The target is a PadR family transcriptional regulator from Deinococcus, and the sequence shown may be only one domain of it. The binder is a 77-residue minibinder.

Target: MGTERATLNDMKLVRHLYDDLEAEHYGLALGRKSGLSTAALYTSLARLERMGWVVARWEDIDPVSAGRPARKYFRLTETGITGYQTNLQALTSPALRGKLI

Starting binder: DVVEIVKEDLNAIGQAVYAILETNGDSDSAIRRAKELLESSMRRVLKKAKDNPEAVKKAKKYFKYMKEELEELEEDQ

Folding the sequences together gives this model.
């Protein structure tokens, strides 16, 4: 675990992945759902990959038959699921992080 | 088969377009560069396939899809 922390843009993006963990998510579609520009999208995806939260996979299709390129899909790793949950807790209970319960 | 003739080219072009989009920090510049690559690649592939109507049809469909996707991204920026 490096010193990088999930940003607001990262959490917007990850929420969509978290809401459907079994799906593989087309990268440009994630940008649209999250309201991120292409640059912001790929900046977030790069950080999330460095943090080990997401992995990418190319679609296995014949681009000639499909009439389009293979798409790049993303999904959360186990680290990403745990990281999202931890960051969500920190956002909902920041006062409790500094106190014994 | 004629479909196989253009398949390797289209695979490489698709990967190159997405690499441009992923590695540039400026969305407008990345989209412009991707469009330029797509146009030059289209001319090259269509010239290569010119005597084969099926290959031309398939290549045009692929390039139309890519052009439309880049135009949508440009409008969204």
């Amino acid at each position: 675990m490096g010193t990088e922390r999930a940003t607001l843009n990262d959490m917007k993006l990850v929420r969509h992945l978290y809401d459907d963990l079994e799906a593989e998510h087309y990268g440009l579609a994630l940008g649209r759902k999250s309201g991120l520009s292409t640059a912001a999208l790929y900046t977030s995806l790069a950080r999330l990959e460095r943090m080990g939260w997401v992995v990418a996979r190319w679609e296995d299709i014949d681009p000639v038959s499909a009439g389009r390129p293979a798409r790049k899909y993303f999904r959360l790793t186990e680290t990403g699921i745990t990281g999202y949950q931890t960051n969500l807790q920190a956002l909902t209970s920041p006062a409790l992080r500094g106190k014994l319960i | 088969d004629v479909v196989e003739i253009v398949k390797e080219d289209l695979n490489a072009i698709g990967q190159a377009v997405y690499a441009i989009l992923e590695t540039n920090g400026d969305s407008d510049s990345a989209i412009r560069r991707a469009k330029e690559l797509l146009e030059s690649s289209m001319r090259r592939v269509l010239k290569k396939a010119k005597d084969n109507p099926e290959a031309v049809k398939k290549a045009k469909k692929y390039f139309k899809y890519m052009k439309e996707e880049l135009e949508e991204l440009e409008e969204d920026q």

Every structure and every ranking below comes from a structure prediction model; nothing here has been measured in an assay.

## Variant 1: L to E at position 21, K to R at position 61

This variant carries two mutations, one in helix 1 (L21) and one in helix 3 (K61). It ranks far worse than the starting design, which stays the current lead. In that design L21 lightly contacts the target's T38 and Y42, while K61 rests against the target's G67. With both mutations in place, the model no longer settles on a way for the binder to dock. A negative charge replacing a greasy side chain next to Y42 is a plausible cause, but the pair was changed together, so neither mutation can be blamed alone.

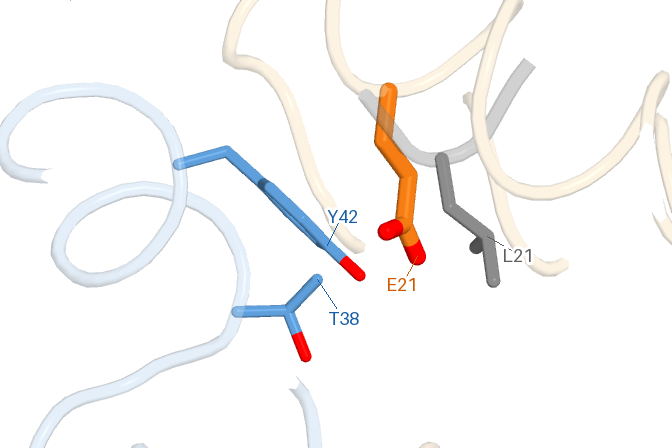
L to E at position 21, laid onto the earlier design's pose, with the old side chain in gray, the new one in orange and the target's T38 and Y42 in blue. Throughout, dashed lines are the polar contacts of just the one model drawn; the description keeps to bonds found in a majority of the models.

## Variant 2: D to L at position 76

Position 76 lies near the end of helix 3. With leucine there, the design ranks better and becomes the current lead, so L76 is carried forward. D76 only grazed the target's R32, whereas L76 sits against the target's G31 and S37. Nearby, the binder's E72 now contacts L28, and the backbone of L73 hydrogen-bonds to T38. There are losses too: Y18 and E69 both give up hydrogen bonds to the target's Y26. The likely reason for the net gain is that a larger, greasy side chain covers surface that a short, charged one leaves open.

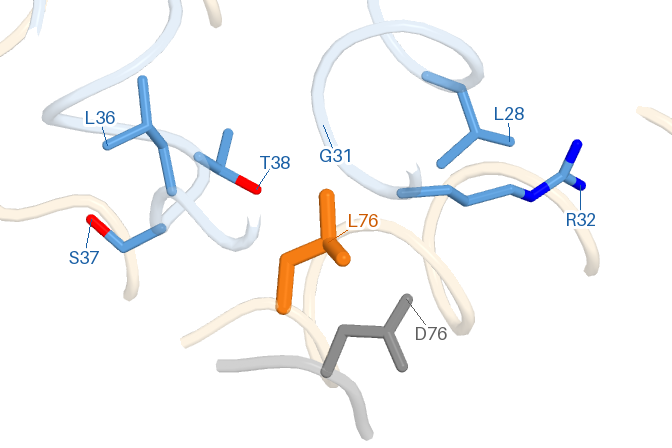
D to L at position 76, with the target's L28, G31, R32, L36, S37 and T38.

## Variant 3: E to M at position 69

This helix 3 mutation ranks worse, and E69 stays. In the current lead, E69 lies against the target's L28; M69 has only a marginal contact there. Elsewhere, L10 loses the target's P63, Q15 loses W58 and L76 loses S37, while V3 and K7 pick up V64. Methionine facing leucine looks like a sensible greasy match, so chemistry alone would not have foretold this. The thinner contacts agree with the ranking without explaining why methionine fits poorly.

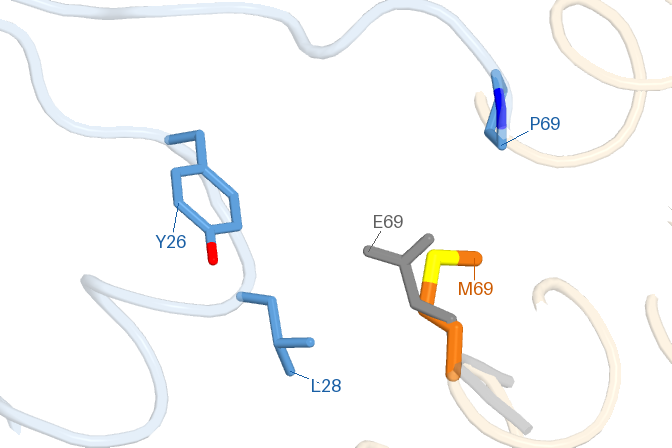
E to M at position 69, with the target's Y26, L28 and P69.

## Variant 4: L to T at position 21

Position 21 returns, this time as a single mutation. The variant is predicted to bind worse than the current lead, which keeps its leucine. L21 sits against the ring of the target's Y42, and T21 just brushes Y42 and T38. Threonine is smaller and more polar, so it probably covers the tyrosine less well. The drop is milder than the one seen when glutamate came in alongside K61R, and the binder still docks.

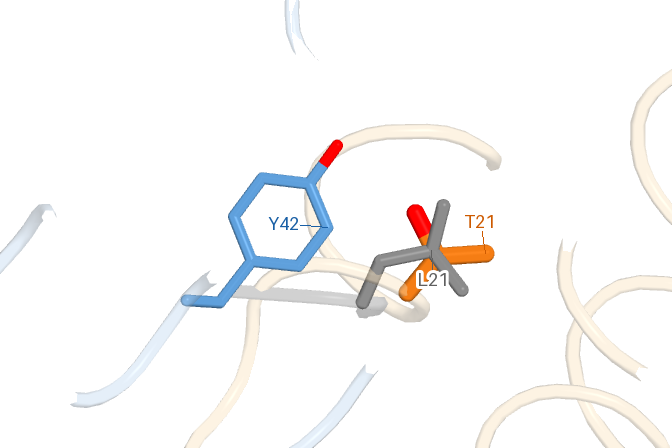
L to T at position 21, with the target's Y42.

## Variant 5: Y to D at position 18

Y18 sits in the middle of helix 1, and replacing it with aspartate ranks far worse. The mutation is not kept. In the current lead, Y18 lies against the target's W58 and P69, a largely hydrophobic patch. With D18, the model finds no dependable placement for the binder at all. A small, negatively charged side chain offers neither the size nor the aromatic ring that tyrosine brings to this patch, which probably accounts for the collapse.

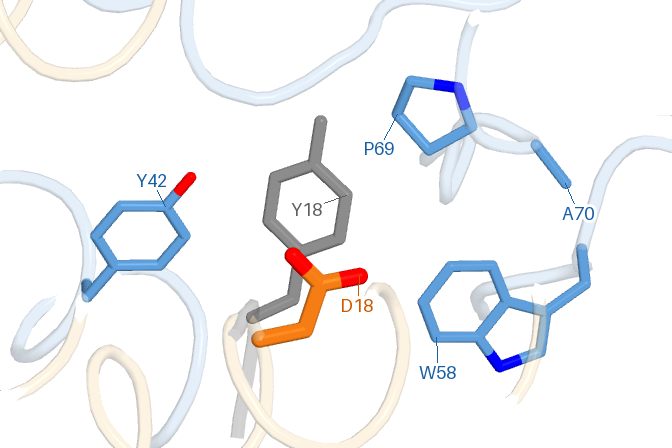
Y to D at position 18, laid onto the earlier design's pose, with the target's Y42, W58, P69 and A70.

## Variant 6: S to G at position 27

S27 is in the short helix 2, next to the target's A39. With glycine the design ranks better, so G27 joins L76 in the current lead. The contact at the site itself shrinks, since G27 only skims A39. The gains appear elsewhere: L73 now rests on the target's T38, and the side chain of Q77 hydrogen-bonds to the backbone of A39. L76 loses its contact with S37. Perhaps the smaller residue lets the binder settle a little differently, but the contacts do not prove it.

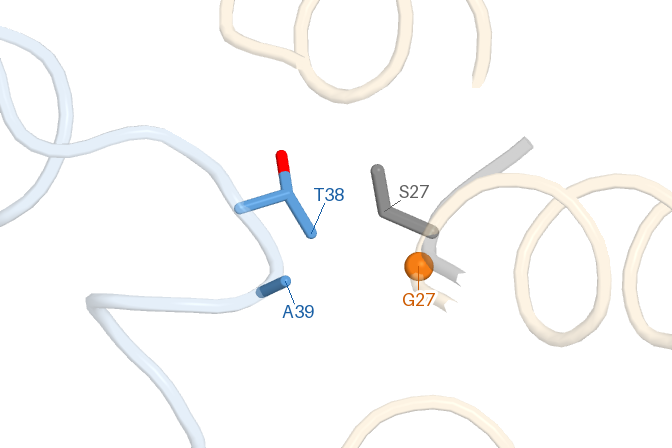
S to G at position 27, with the target's T38 and A39.

## Variant 7: K to M at position 58

K58 is in helix 3, beside the target's V64. Methionine here ranks far worse, and lysine stays. Oddly, M58 still touches V64, just as K58 does. What changes is helix 1: L10 loses its contacts with P63 and V64, while K7 forms a salt bridge with the target's D62. The contacts at position 58 do not explain so large a drop. The loss of lysine's positive charge may matter, though no partner for that charge is seen.

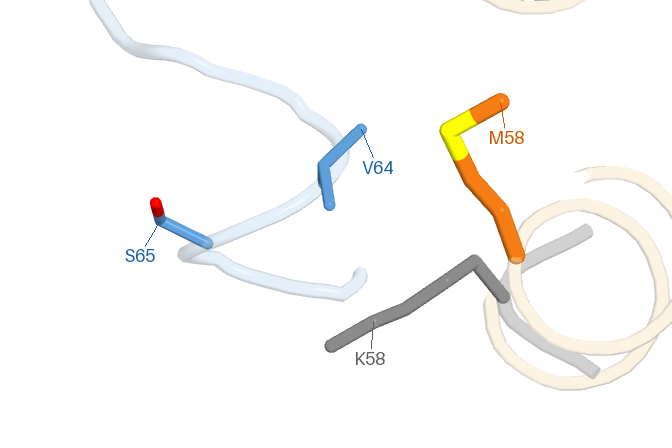
K to M at position 58, with the target's V64 and S65.

## Variant 8: L to Q at position 76

Here the leucine that entered in the second variant becomes glutamine. The result ranks far worse, and L76 remains in the current lead. L76 rests on the target's G31, but Q76 makes only slight contact with R32. Other contacts go as well: L10 with V64, Y62 with G67 and E72 with L28. Glutamine is similar in size to leucine but polar, so the greasy character of this side chain seems to be what counts.

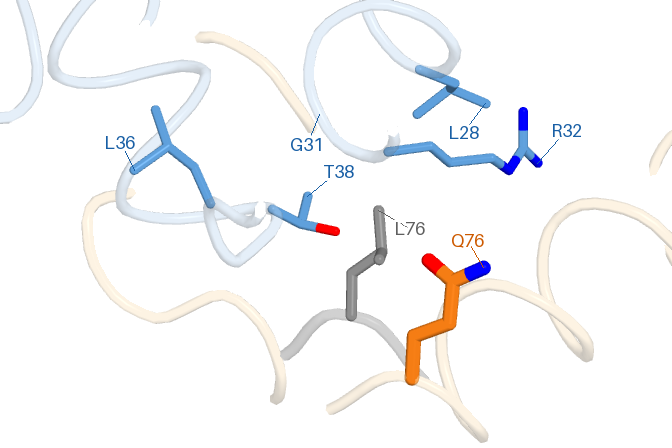
L to Q at position 76, with the target's L28, G31, R32, L36 and T38.

## Variant 9: K to R at position 58, Q to M at position 77

One mutation is in helix 3 and the other in the tail at the binder's end. Together they are expected to reduce affinity, and neither is kept. R58 holds the same contact with the target's V64 that K58 had. The clearer change is at position 77, where the side chain of Q77 hydrogen-bonds to the backbone of A39. M77 cannot make that bond and only skims G35, L36 and S37. That loss is a reasonable suspect, but K58R was never tried alone.

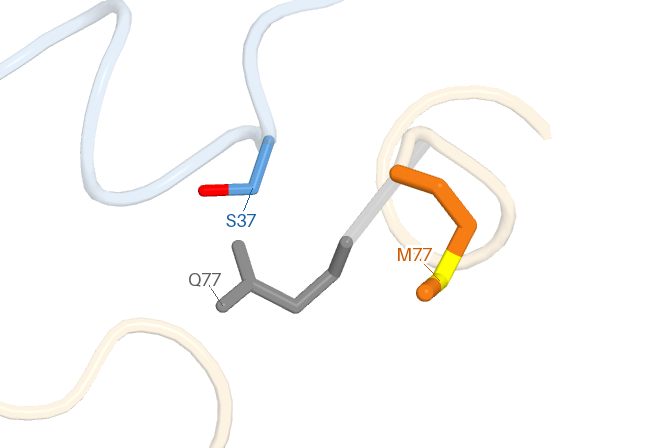
Q to M at position 77, with the old binder laid onto the new pose and the target's S37 shown.

## Variant 10: N to E at position 11, E to L at position 69

These mutations sit in helix 1 and helix 3. The pair ranks worse, so the current lead keeps N11 and E69. Both new side chains hold their old contacts, E11 with the target's P63 and L69 with L28. The losses are elsewhere: Y65 drops its hydrogen bond to the target's R71, E22 moves off K72 and E72 moves off L28. Nothing at the two mutated sites explains the result, and the variant cannot say which mutation matters more.

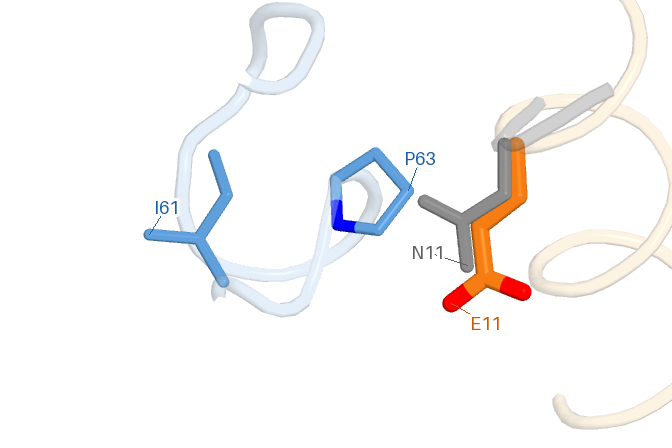
N to E at position 11, with the target's I61 and P63.

## Variant 11: Q to R at position 15

Position 15 is in helix 1, facing the target's W58. Arginine ranks about the same as glutamine, so the current lead does not change. Both side chains lie against the tryptophan, and no other contact shifts. Both are long and polar, which may be why the model treats them as near equals.

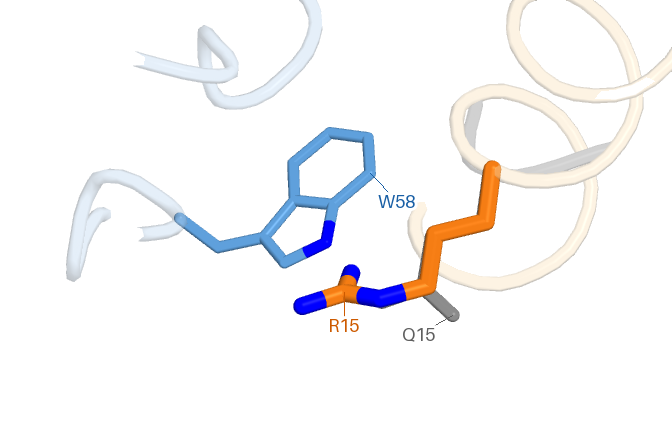
Q to R at position 15, with the target's W58.

## Variant 12: L to E at position 21, N to T at position 24

Glutamate at position 21 comes back with a new partner, N24T, in the loop after helix 1. The variant ranks far worse and is dropped. L21 covers the target's Y42, while N24 has no lasting contact to lose. The binder again has no reliable docked position. Since L21E has now appeared in two failing pairs with different partners, its charge is the likelier culprit, though it has not been tested by itself.

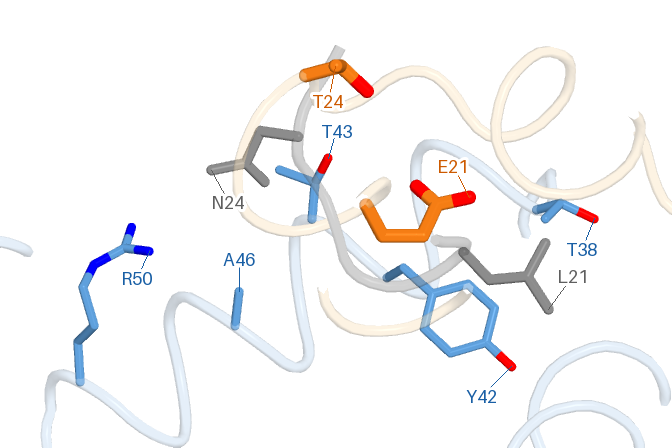
L to E at position 21 and N to T at position 24, laid onto the earlier design's pose, with the target's T38, Y42, T43, A46 and R50.

## Variant 13: N to K at position 11, Q to N at position 77

This pair touches helix 1 and the tail. The modelled interaction is essentially unchanged, and the current lead stays. K11 keeps the contact with the target's P63. N77 still hydrogen-bonds through its side chain to the target's backbone, now at T38 as well as A39. Asparagine has the same amide group as glutamine on a shorter chain, which probably explains why the bond survives here.

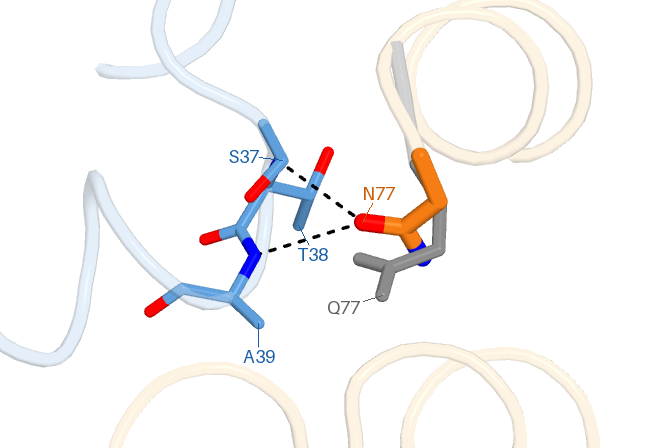
Q to N at position 77, with the target's S37, T38 and A39.

## Variant 14: L to R at position 21, E to D at position 74

Position 21 now receives a positive charge, alongside a shortened acid in helix 3. The variant ranks far worse, and neither mutation is kept. The contact between L21 and the target's Y42 goes, as does the slight one between E74 and T38, because the binder has no settled pose. E74 had little to lose, so L21R is the stronger suspect. Charge of either sign seems unwelcome at 21.

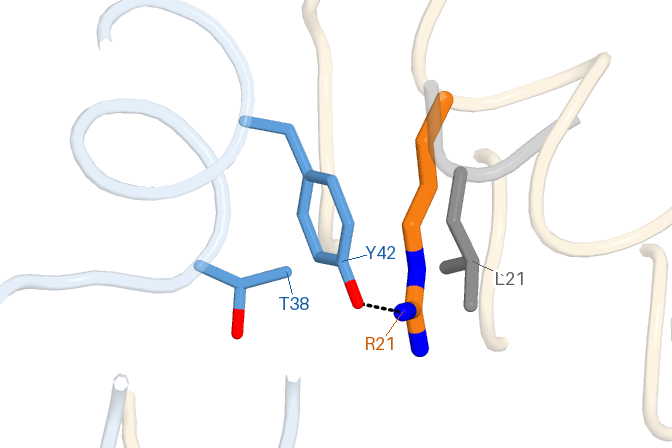
L to R at position 21, with the target's T38 and Y42.

## Variant 15: Y to D at position 18, Y to W at position 62

Aspartate at position 18 returns, joined by tryptophan in helix 3. The pair ranks far worse, so both tyrosines stay. Y62 covers a broad stretch of the target, P63, G67, R68 and P69, and Y18 lies on W58 and P69. All of this is lost with the docked position. Y18D alone was already this damaging, so the variant says nothing firm about tryptophan at 62.

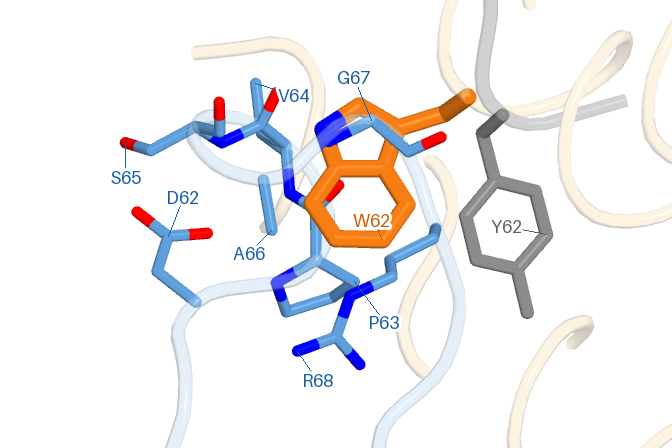
Y to W at position 62, laid onto the earlier design's pose, with the target's D62, P63, V64, S65, A66, G67 and R68.

## Variant 16: Q to R at position 15, E to S at position 22

Both mutations are in helix 1. Together they rank better, and R15 and S22 are carried forward with L76 and G27. R15 stays on the target's W58. E22 had a salt bridge with the target's K72 and a contact with Y42; S22 keeps only Y42. Y18, however, now reaches both Y42 and K72, and K7 gains P63. Q15R alone changed little, so the gain seems to depend on E22S, alone or in combination. Perhaps a smaller side chain at 22 leaves room for Y18.

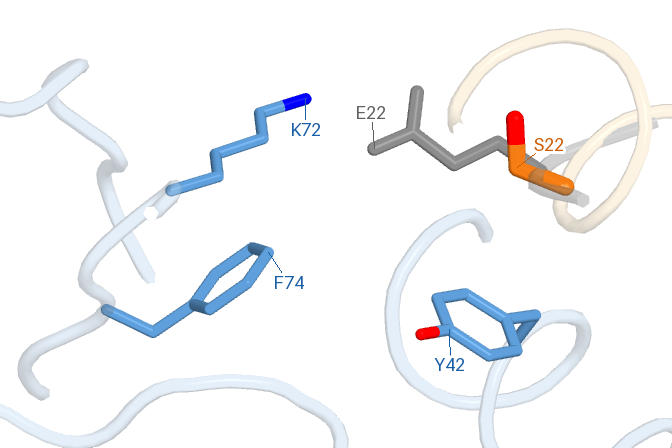
E to S at position 22, with the target's Y42, K72 and F74.

## Variant 17: N to K at position 11

This helix 1 mutation now stands alone. It ranks level with the current lead, which keeps N11. Lysine and asparagine both rest on the target's P63, and no other contact moves. The proline offers no charge to pair with, which may be why the added positive charge brings no benefit.

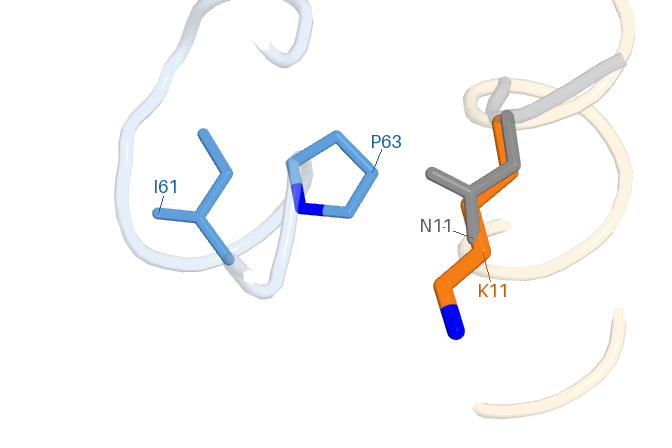
N to K at position 11, with the target's I61 and P63.

## Variant 18: S to A at position 22

Alanine replaces the recently introduced serine, and the ranking barely moves. S22 stays. Its contact with the target's Y42 thins to a light touch with A22. Both side chains are small, and the serine's hydroxyl has no recorded hydrogen bond to lose, which fits the flat result.

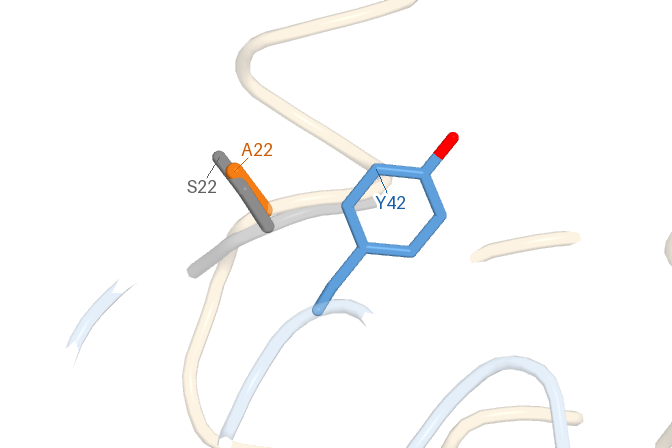
S to A at position 22, with the target's Y42.

## Variant 19: R to E at position 15

The last variant reverses the charge at position 15. It is predicted to bind worse, and R15 stays. R15 lies across the target's W58, while E15 has only a faint contact with it. Arginine and glutamine both held this tryptophan, so the shorter, negatively charged side chain appears to be the poorer partner.

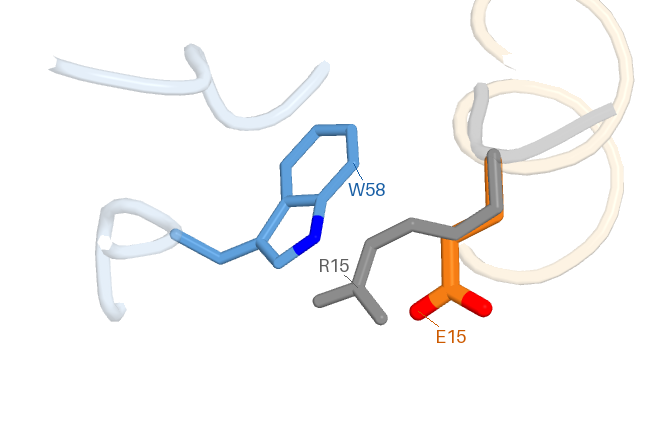
R to E at position 15, with the target's W58.

## What this target wants from a binder

The best design overall is the lead left standing after variant 16. It differs from the start by Q15R, E22S, S27G and D76L, and it ranks far better.

Final binder: DVVEIVKEDLNAIGRAVYAILSTNGDGDSAIRRAKELLESSMRRVLKKAKDNPEAVKKAKKYFKYMKEELEELEELQ

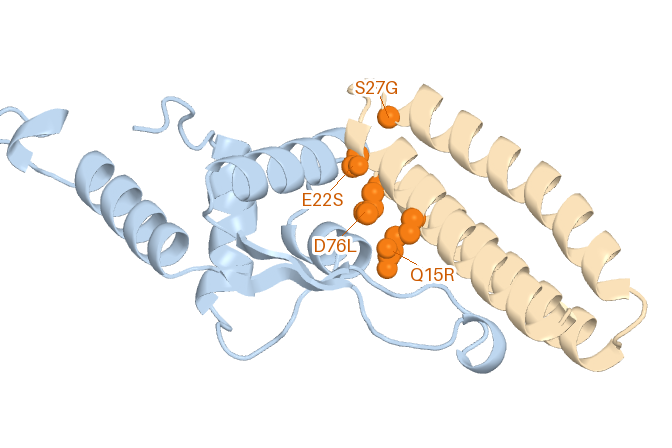
The whole final complex, with the target in pale blue, the binder in pale orange and the side chains that differ from the start as orange spheres.

The predictions favor a binder that lays helices 1 and 3 across the target, with greasy and aromatic side chains at the key points. Position 18 calls for a tyrosine over W58, and aspartate there is ruinous. Position 21 favors leucine against Y42: threonine is weaker, and every variant with a charge there fails badly, though always with a second mutation present. Position 76 favors leucine near G31, not aspartate or glutamine.

Other sites are more forgiving. Position 15 accepts arginine or glutamine on W58 but not glutamate. Position 11 takes asparagine or lysine beside P63. Position 22 does well with a small residue, serine or alanine, next to Y42, and position 27 favors glycine over serine.

Some polar residues are worth keeping. Lysine at 58 outranks methionine by a wide margin, for reasons the contacts do not show. Glutamate at 69 outranks methionine, so adding grease is not always an improvement. At 77, a side-chain amide that can bond to the target's backbone looks useful, although its loss was tested only alongside K58R. Y62 and Y65 cover much of the P63 to R71 stretch in the final model, but no variant tests either one cleanly, so their importance is inferred from contacts alone.